Nanobody mutants against a Streptomyces STAS domain-containing protein

The target is a STAS domain-containing protein from Streptomyces: MTVTGPAQYHLLSLPDGSCETVSCLASVIRCRATVPTVIVDVTAVQRLSIDALAVLVRKAMRLHAADGQLLLAGPCPAVRKVIERTGTGPLLPVFTDSTAALRALAEDGRVWHHVELPAGRSALFAEPPPPEL

The starting nanobody, numbered sequentially along its chain, is: EVQLVESGGRLVRTGGSLRLSCAASGFTDKINFFGWFRQAPGKEREVVAAIVRNLDLIWHADSVKGRFTISRDNAKNTVYLQMNSLKPEDTAVYYCAALVKPPGRYKARWYWGQGTQVTVSS

Predicted structure:
């Protein structure tokens, strides 16, 4: 496999699992050809409604159409169970934390670099990235 | 290995209807997710509709909501896209896709059909 171009990702943190909050986070994710890979830290999310999950699924599908992906970091057991029961794991892979998600990305042999989203409402969801691998 | 074969694309008039079919073969029991995607010339590929296994979770893009309906026949391993009230902007190559997660890996892999052309004339 020939690895070309920069390996870049965005990192965002959800403060809660309400449909309004998840929709706002989804609105700041833009499907761009250069950075279509996003890690969303859901450590603070205690519950994720079906409506909120549908928003994440829709965004993940758009990212997949751009050869990207959406990875979830830190889901509690309740959130993990919703993803298992709905069968959405292939679109929303889950990891124990953002470091684990980054390690999974790096399995392609590339070094992945964090890139901040354009300024604006994205600041509401900003989170410091894990150390590079 | 999963193989997907689309059929049903053709030329139709604005306001017309069309039904696309996608027959899946191979490791079909491992498929959790089917989707229809489309790509118009000079544009990025976009998701049109999706259906998730074990749920009545059906999703349609806003641009086609109320006009297009995805459905599934589990006995035939076939997914359909019913397209009504077609518009010239629906002109595109439509692709059926399935998402399969290989054992022991986090990253699911998309399997794509070769596409079927839908052209909507004024």
């Amino acid at each position: 496999m020939t690895v070309t171009g920069p390996a870049q990702y965005h990192l965002l943190s959800l403060p809660d699992g309400s449909c309004e909050t998840v929709s706002c986070l989804a609105s700041v994710i833009r499907c761009r050809a250069t950075v279509p890979t996003v890690i969303v830290d859901v450590t603070a999310v205690q519950r994720l409604s079906i409506d909120a999950l549908a928003v994440l699924v829709r965004k993940a599908m758009r990212l997949h159409a751009a050869d990207g992906q959406l990875l979830l970091a830190g889901p509690c057991p309740a959130v993990r169970k919703v993803i298992e029961r709905t069968g959405t794991g292939p679109l929303l892979p889950v990891f124990t934390d953002s470091t684990a998600a980054l390690r999974a990305l790096a399995e392609d042999g590339r070094v992945w670099h964090h890139v901040e989203l354009p300024a604006g409402r994205s600041a509401l969801f900003a989170e410091p990235p894990p150390p590079e691998l | 290995e999963v193989q997907l074969v689309e059929s049903g694309g053709r030329l139709v008039r604005t306001g017309g209807s069309l039904r696309l079919s996608c027959a899946a073969s191979g490791f079909t029991d491992k498929i959790n997710f089917f989707g229809w995607f489309r790509q118009a010339p000079g544009k990025e590929r976009e998701v049109v509709a999706a259906i998730v296994r074990n749920l009545d979770l059906i999703w349609h893009a806003d641009s086609v909501k109320g006009r297009f309906t995805i459905s599934r026949d589990n006995a035939k391993n076939t997914v359909y896209l019913q397209m009504n009230s077609l518009k010239p902007e629906d002109t595109a190559v439509y692709y059926c896709a399935a998402l399969v997660k290989p054992p022991g890996r986090y990253k699911a892999r998309w399997y794509w059909g070769q596409g079927t052309q839908v052209t909507v004339s004024s």

All structures and binding outcomes described here are computed predictions, not measurements.

What does histidine in place of Leu99 do in the nanobody's CDR3? The modelled interaction gets weaker than that of the parent, meaning the best design so far. Leu99 rests against the target's Pro90 and Leu91, a nonpolar patch that probably suits the polar histidine less well. The mutant cannot be placed reliably on the target, and leucine stays.

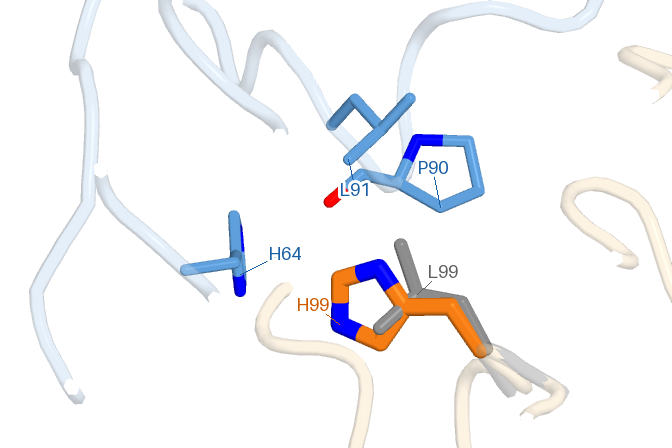
Histidine in place of Leu99 is overlaid on the parent's pose, with the old side chain gray, the new one orange and the target's His64, Pro90 and Leu91 blue. Here and below, any dashes link polar atoms that lie close in one sampled model; a bond that most other predictions lack is treated as absent in the text.

How does the design fare with tyrosine in place of Trp110, also in CDR3? The modelled interaction is about as strong as before, so the parent is kept. Tyrosine still lies against the target's His64 but lacks tryptophan's hydrogen bond to it, and the binder's Phe37 loses touch with the target's Ala65. Neither lost contact seems essential.

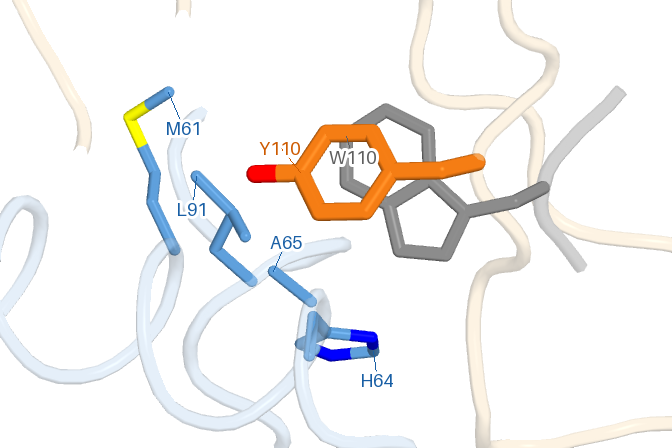
Tyrosine in place of Trp110 is shown with the target's Met61, His64, Ala65 and Leu91.

What follows from tyrosine in place of Asn32 in CDR1? This weakens the modelled interaction, and the mutation is dropped. Asn32 sits against the target's Pro90. A bulky ring may fit poorly there, though the mutant's position is too uncertain to show it.

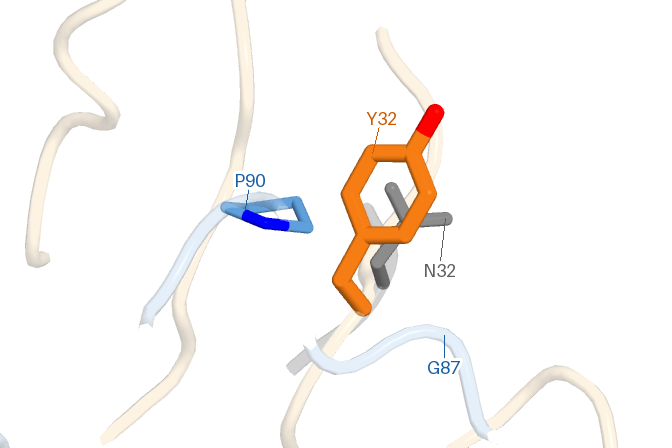
Tyrosine in place of Asn32 appears beside the target's Gly87 and Pro90.

What happens with threonine in place of Leu55 in CDR2 and glutamine in place of Lys107 in CDR3? The modelled interaction gets weaker, and neither is kept. In the parent, Leu55 leans on the target's Thr86, while Lys107 only grazes the target's Gln69. The mutant has no dependable bound arrangement, and the loss cannot be assigned to either mutation alone.

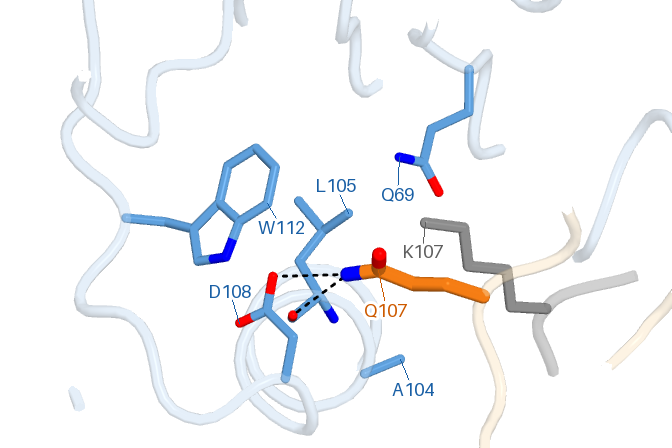
Glutamine in place of Lys107 is drawn with target residues including Gln69, Ala104 and Leu105.

What is the effect of glutamate in place of Leu55? The strength of the modelled interaction hardly changes, and leucine remains. Glutamate gives up the contact with the target's Thr86 and finds no lasting partner, which suggests that leucine contributes little here.

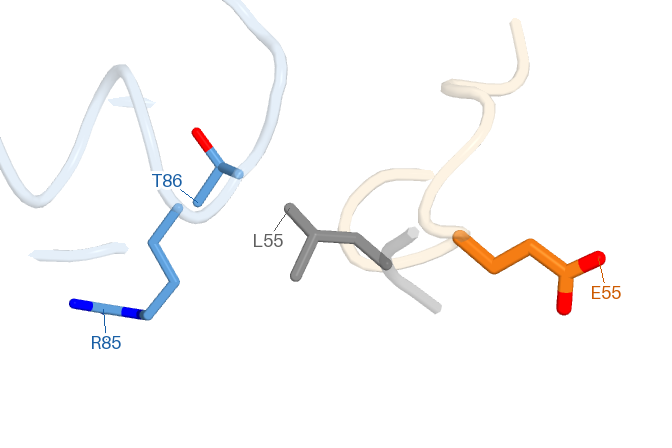
Glutamate in place of Leu55 is shown with the target's Arg85 and Thr86.

How does phenylalanine in place of Tyr106 in CDR3 compare? It gives a weaker modelled interaction, so tyrosine stays. Tyr106 hydrogen-bonds to the target's Gln69 and nestles among its Leu71, Pro93, Phe95 and Ala104. Phenylalanine lacks only the hydroxyl, yet the mutant cannot be positioned with confidence, so that bond may help anchor the ring.

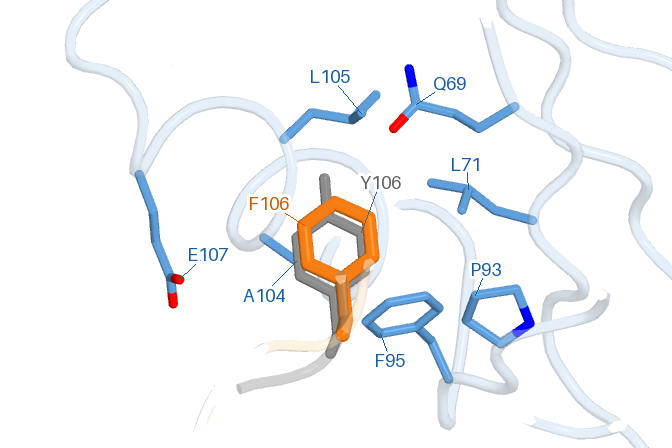
Phenylalanine in place of Tyr106 appears with target residues including Gln69, Leu71, Pro93 and Phe95.

What does arginine in place of Leu55 do? The modelled interaction gets much stronger, and this mutant becomes the parent. Arginine keeps leucine's contact with the target's Thr86 and adds a hydrogen bond to the backbone of the target's Arg85. A long side chain tipped with hydrogen-bond donors probably suits this spot, since neither leucine nor glutamate offers such a group.

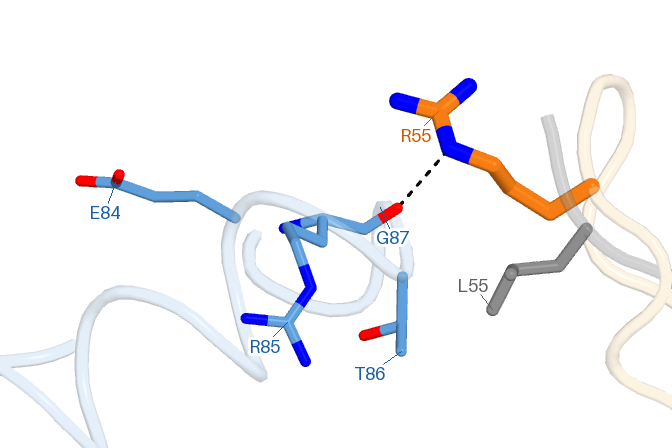
Arginine in place of Leu55 is drawn with the target's Glu84, Arg85, Thr86 and Gly87.

What comes of phenylalanine in place of Leu57, nearby in CDR2? It strengthens the modelled interaction and is carried forward. Leucine reaches only the target's Thr86, whereas the ring also meets the target's Leu53, Ala54, Val57 and Thr88, apparently covering a largely nonpolar surface more fully. Elsewhere, the binder's Glu44 gains a salt bridge to the target's Arg62, and the binder's Tyr106 settles against the target's Gln69.

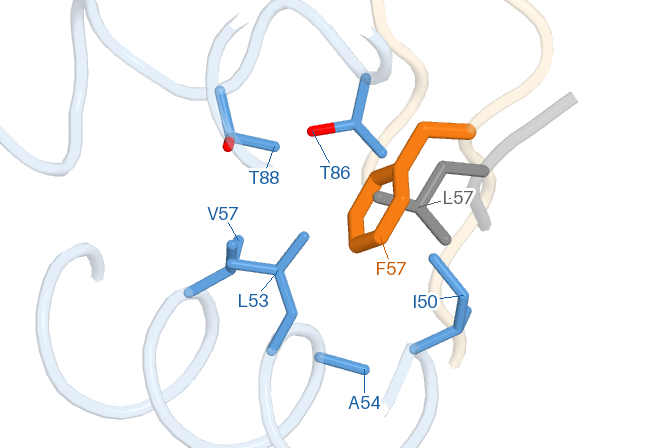
Phenylalanine in place of Leu57 is shown with target residues including Leu53, Ala54, Val57, Thr86 and Thr88.

How does the design respond to arginine in place of Lys107? The modelled interaction stays about level, so lysine is retained. Both side chains lie against the target's Gln69, and arginine adds a salt bridge to its Asp67. Meanwhile the binder's Tyr106 stops packing against that glutamine, which may offset the new charge pair.

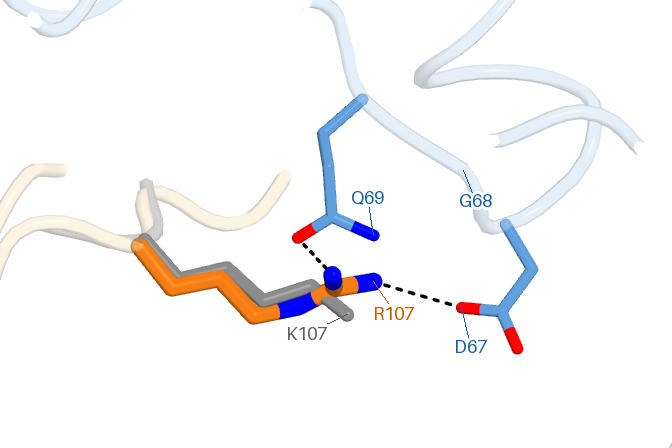
Arginine in place of Lys107 appears with the target's Asp67, Gly68 and Gln69.

What happens with methionine in place of Tyr106? The modelled interaction gets weaker, and the parent stands. Tyrosine's hydrogen bond to the target's Gln69 disappears, along with its packing against that residue and the target's Leu71, Pro93, Phe95, Ala104 and Leu105. Methionine merely brushes the target's Glu107, so a flexible nonpolar chain seems a poor substitute for the ring and hydroxyl.

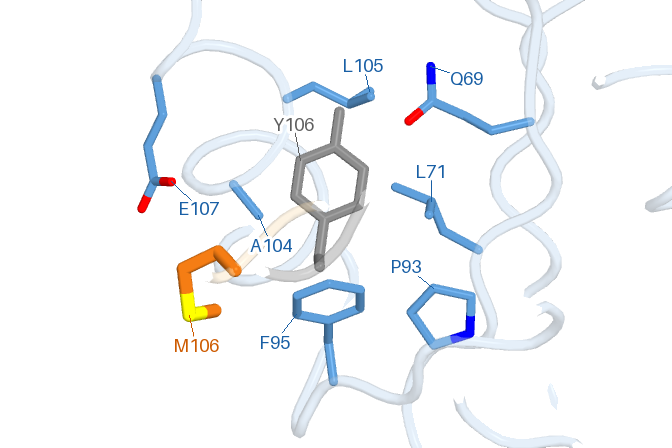
Methionine in place of Tyr106 is drawn with target residues including Gln69, Leu71, Phe95 and Glu107.

What does alanine in place of Tyr106 do? The result is a weaker modelled interaction, and tyrosine is kept. Alanine's methyl group holds no lasting contact with the target. Together with the phenylalanine and methionine mutants, this suggests that the site favors both tyrosine's ring and its hydrogen bond.

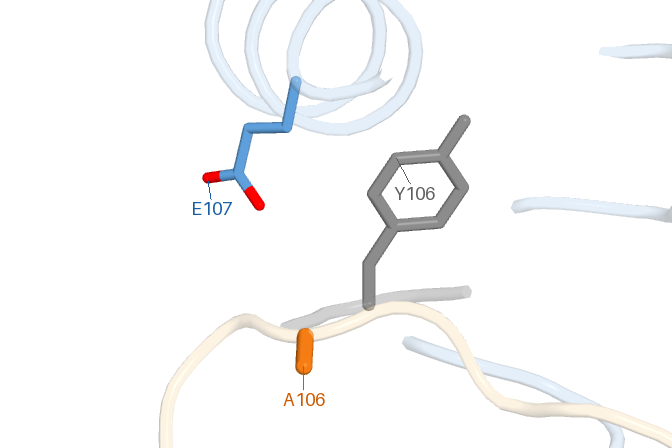
Alanine in place of Tyr106 is shown with the target's Glu107, with the parent overlaid on the mutant's pose.

How does valine in place of Ala50 in CDR2 fare? The modelled interaction weakens, so alanine stays. Either residue touches the target's Met61, but the mutant loses the salt bridge from the binder's Glu44 to the target's Arg62. The branched side chain may crowd a close fit and shift the neighboring framework.

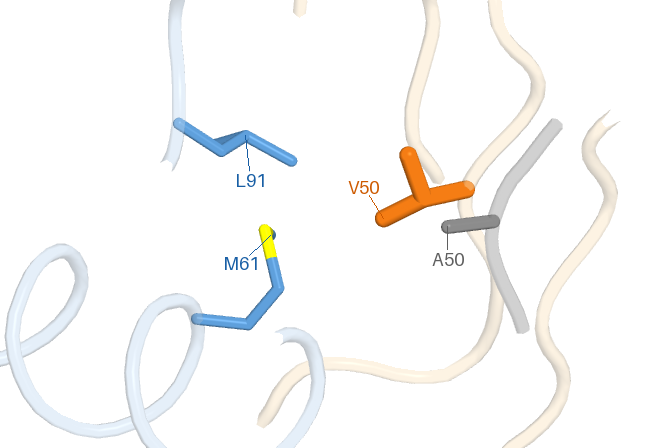
Valine in place of Ala50 appears with the target's Met61 and Leu91.

What results from valine in place of Phe57 together with arginine in place of Ala108 in CDR3? The modelled interaction gets much weaker, and both are discarded. In the parent, Phe57 covers the target's patch around Leu53 and Thr86, while Ala108 just skims the target's His64 and Pro90. Losing the ring or adding a bulky charge could each be costly, but the mutant has no trustworthy placement and the two effects cannot be separated.

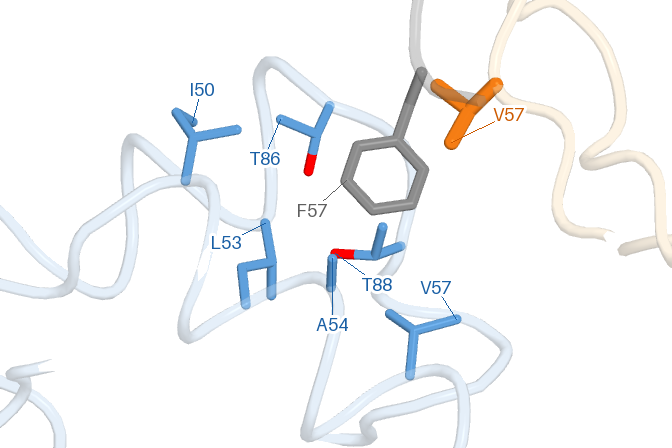
Valine in place of the binder's Phe57 is drawn with target residues including Leu53, Ala54, Val57 and Thr86.

What about arginine in place of Phe33 in CDR1, combined with threonine in place of Arg55? This pair makes the modelled interaction far weaker, leaving the parent as it is. Phe33 lies on the target's Thr88, Pro90 and Leu91, where a charge may be unwelcome, and threonine is probably too short to copy Arg55's bond to the target backbone. How the mutant would sit is unclear, and either mutation or both could be responsible.

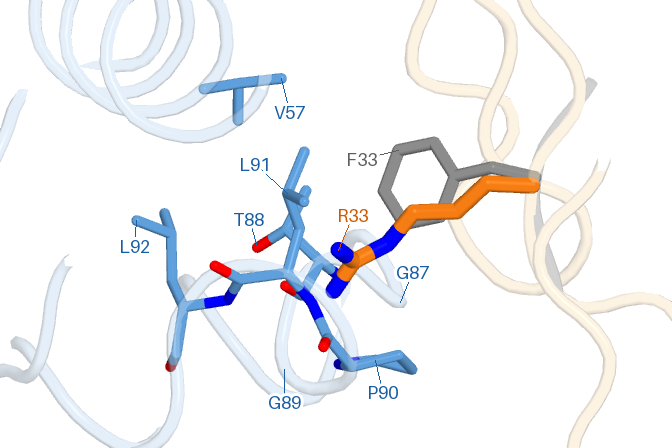
Arginine in place of Phe33 is overlaid on the parent's pose, with target residues including Thr88, Pro90 and Leu91.

What is the effect of phenylalanine in place of Trp110? The modelled interaction gets stronger, making this mutant the parent. Tryptophan here rests on the target's Met61 and His64 without its earlier hydrogen bond, and phenylalanine keeps both contacts. The smaller, wholly nonpolar ring may let the surfaces settle closer, since the binder's Phe33 now reaches the target's Val57 and the binder's Trp112 meets the target's Ala65.

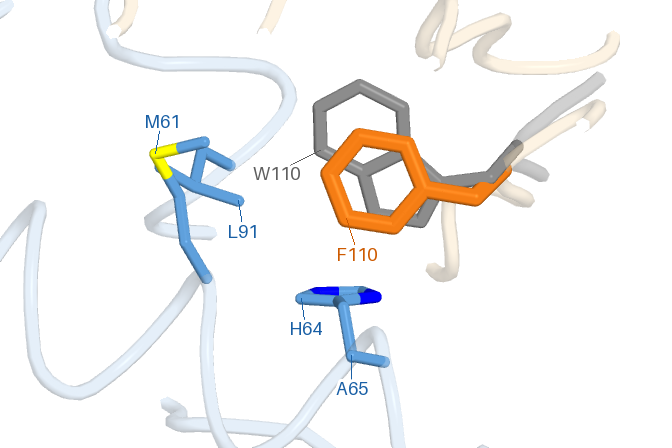
Phenylalanine in place of Trp110 is shown with the target's Met61, His64, Ala65 and Leu91.

How does valine in place of Leu99 compare? The modelled interaction is essentially unchanged, and leucine is retained. The shorter valine keeps the target's Leu91 but loses its Pro90. The binder's Phe110 trades the target's Met61 for Leu91, the binder's Lys107 gains the target's His64, and the binder's Phe33 leaves the target's Val57. These shifts appear to balance out.

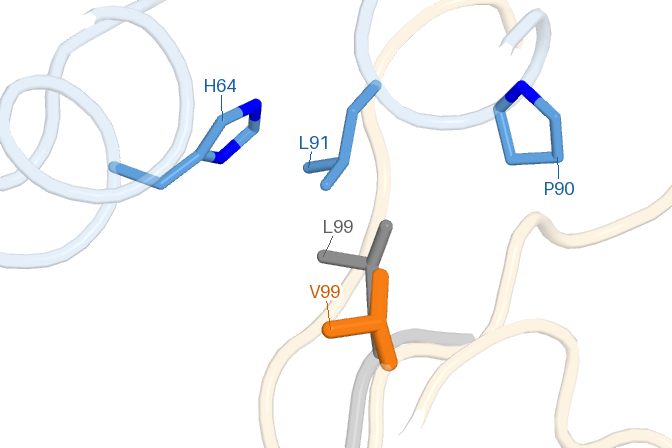
Valine in place of Leu99 appears with the target's His64, Pro90 and Leu91.

What does lysine in place of Arg105 do in CDR3? It leaves the modelled interaction about the same and is not adopted. Neither side chain holds a persistent contact with the target, which probably explains the tolerance. Elsewhere, the binder's Phe33 exchanges the target's Thr88 for its Met61.

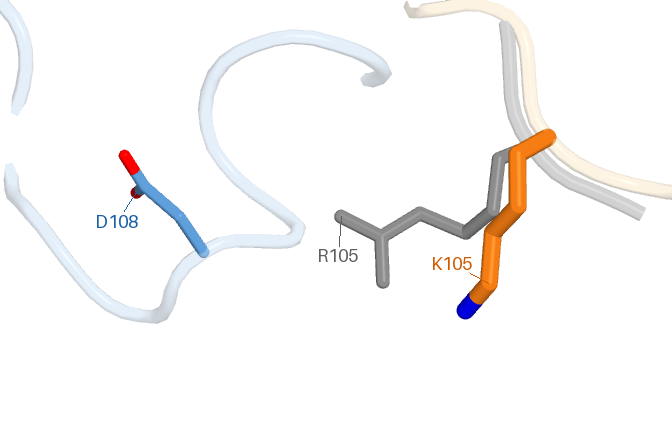
Lysine in place of Arg105 is drawn with the target's Asp108.

What happens with isoleucine in place of Phe33 and arginine in place of Lys107? The modelled interaction gets stronger, and both are carried forward. Isoleucine keeps the target's Leu91 but gives up its Val57 and Thr88. Lys107 in this parent already forms a salt bridge with the target's Asp67 and touches its Gln69; arginine does the same and adds a hydrogen bond to that aspartate's backbone. This bond may help, but arginine alone makes little difference in an earlier parent, so neither mutation can take the credit alone.

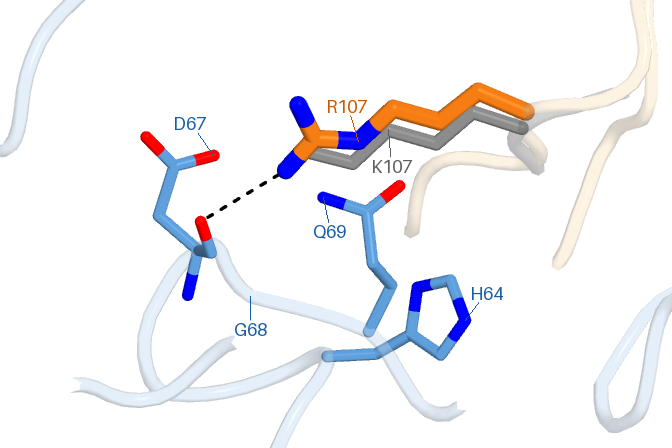
Arginine in place of Lys107 is shown with the target's His64, Asp67, Gly68 and Gln69.

The best design overall carries Ile33, Arg55, Phe57, Arg107 and Phe110, and its modelled interaction is much stronger than the starting nanobody's. Its sequence is: EVQLVESGGRLVRTGGSLRLSCAASGFTDKINIFGWFRQAPGKEREVVAAIVRNRDFIWHADSVKGRFTISRDNAKNTVYLQMNSLKPEDTAVYYCAALVKPPGRYRARFYWGQGTQVTVSS

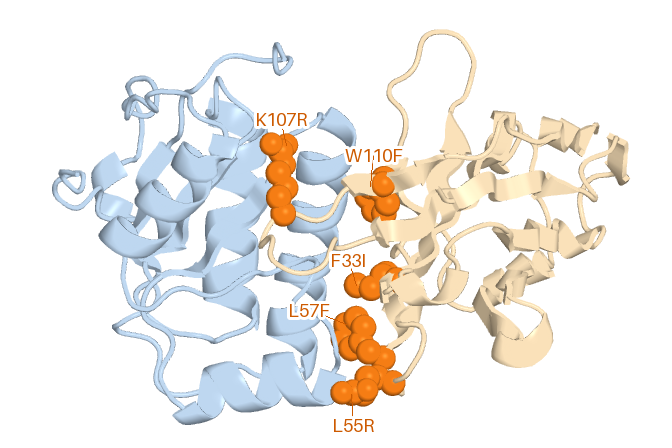
The whole final complex shows the target in pale blue and the binder in pale orange, with side chains that differ from the start as orange spheres.

Against this target, the predictions favor aromatic side chains at binder positions 57, 106 and 110. Phe57 covers the target's surface around Leu53, Val57 and Thr86, and Phe110 rests on the target's Met61 and His64. Tyr106 lies in the target's patch around Leu71, Pro93 and Phe95 while hydrogen-bonding to its Gln69. Nonpolar residues at binder positions 33 and 99 suit the target's Leu91, and a small alanine at binder position 50 suits the target's Met61.

Among charged residues, the predictions favor arginine at binder position 55, beside the target's Thr86, although its hydrogen bond to the target backbone is absent from the final model. The binder's Arg107, favored in combination with Ile33, pairs with the target's Asp67, and the framework's Glu44 pairs with the target's Arg62. In the binder, the predictions argue against replacing Tyr106, against histidine at 99, and against the added bulk of tyrosine at 32 or valine at 50. They most strongly disfavor valine at 57 combined with arginine at 108, and arginine at 33 combined with threonine at 55.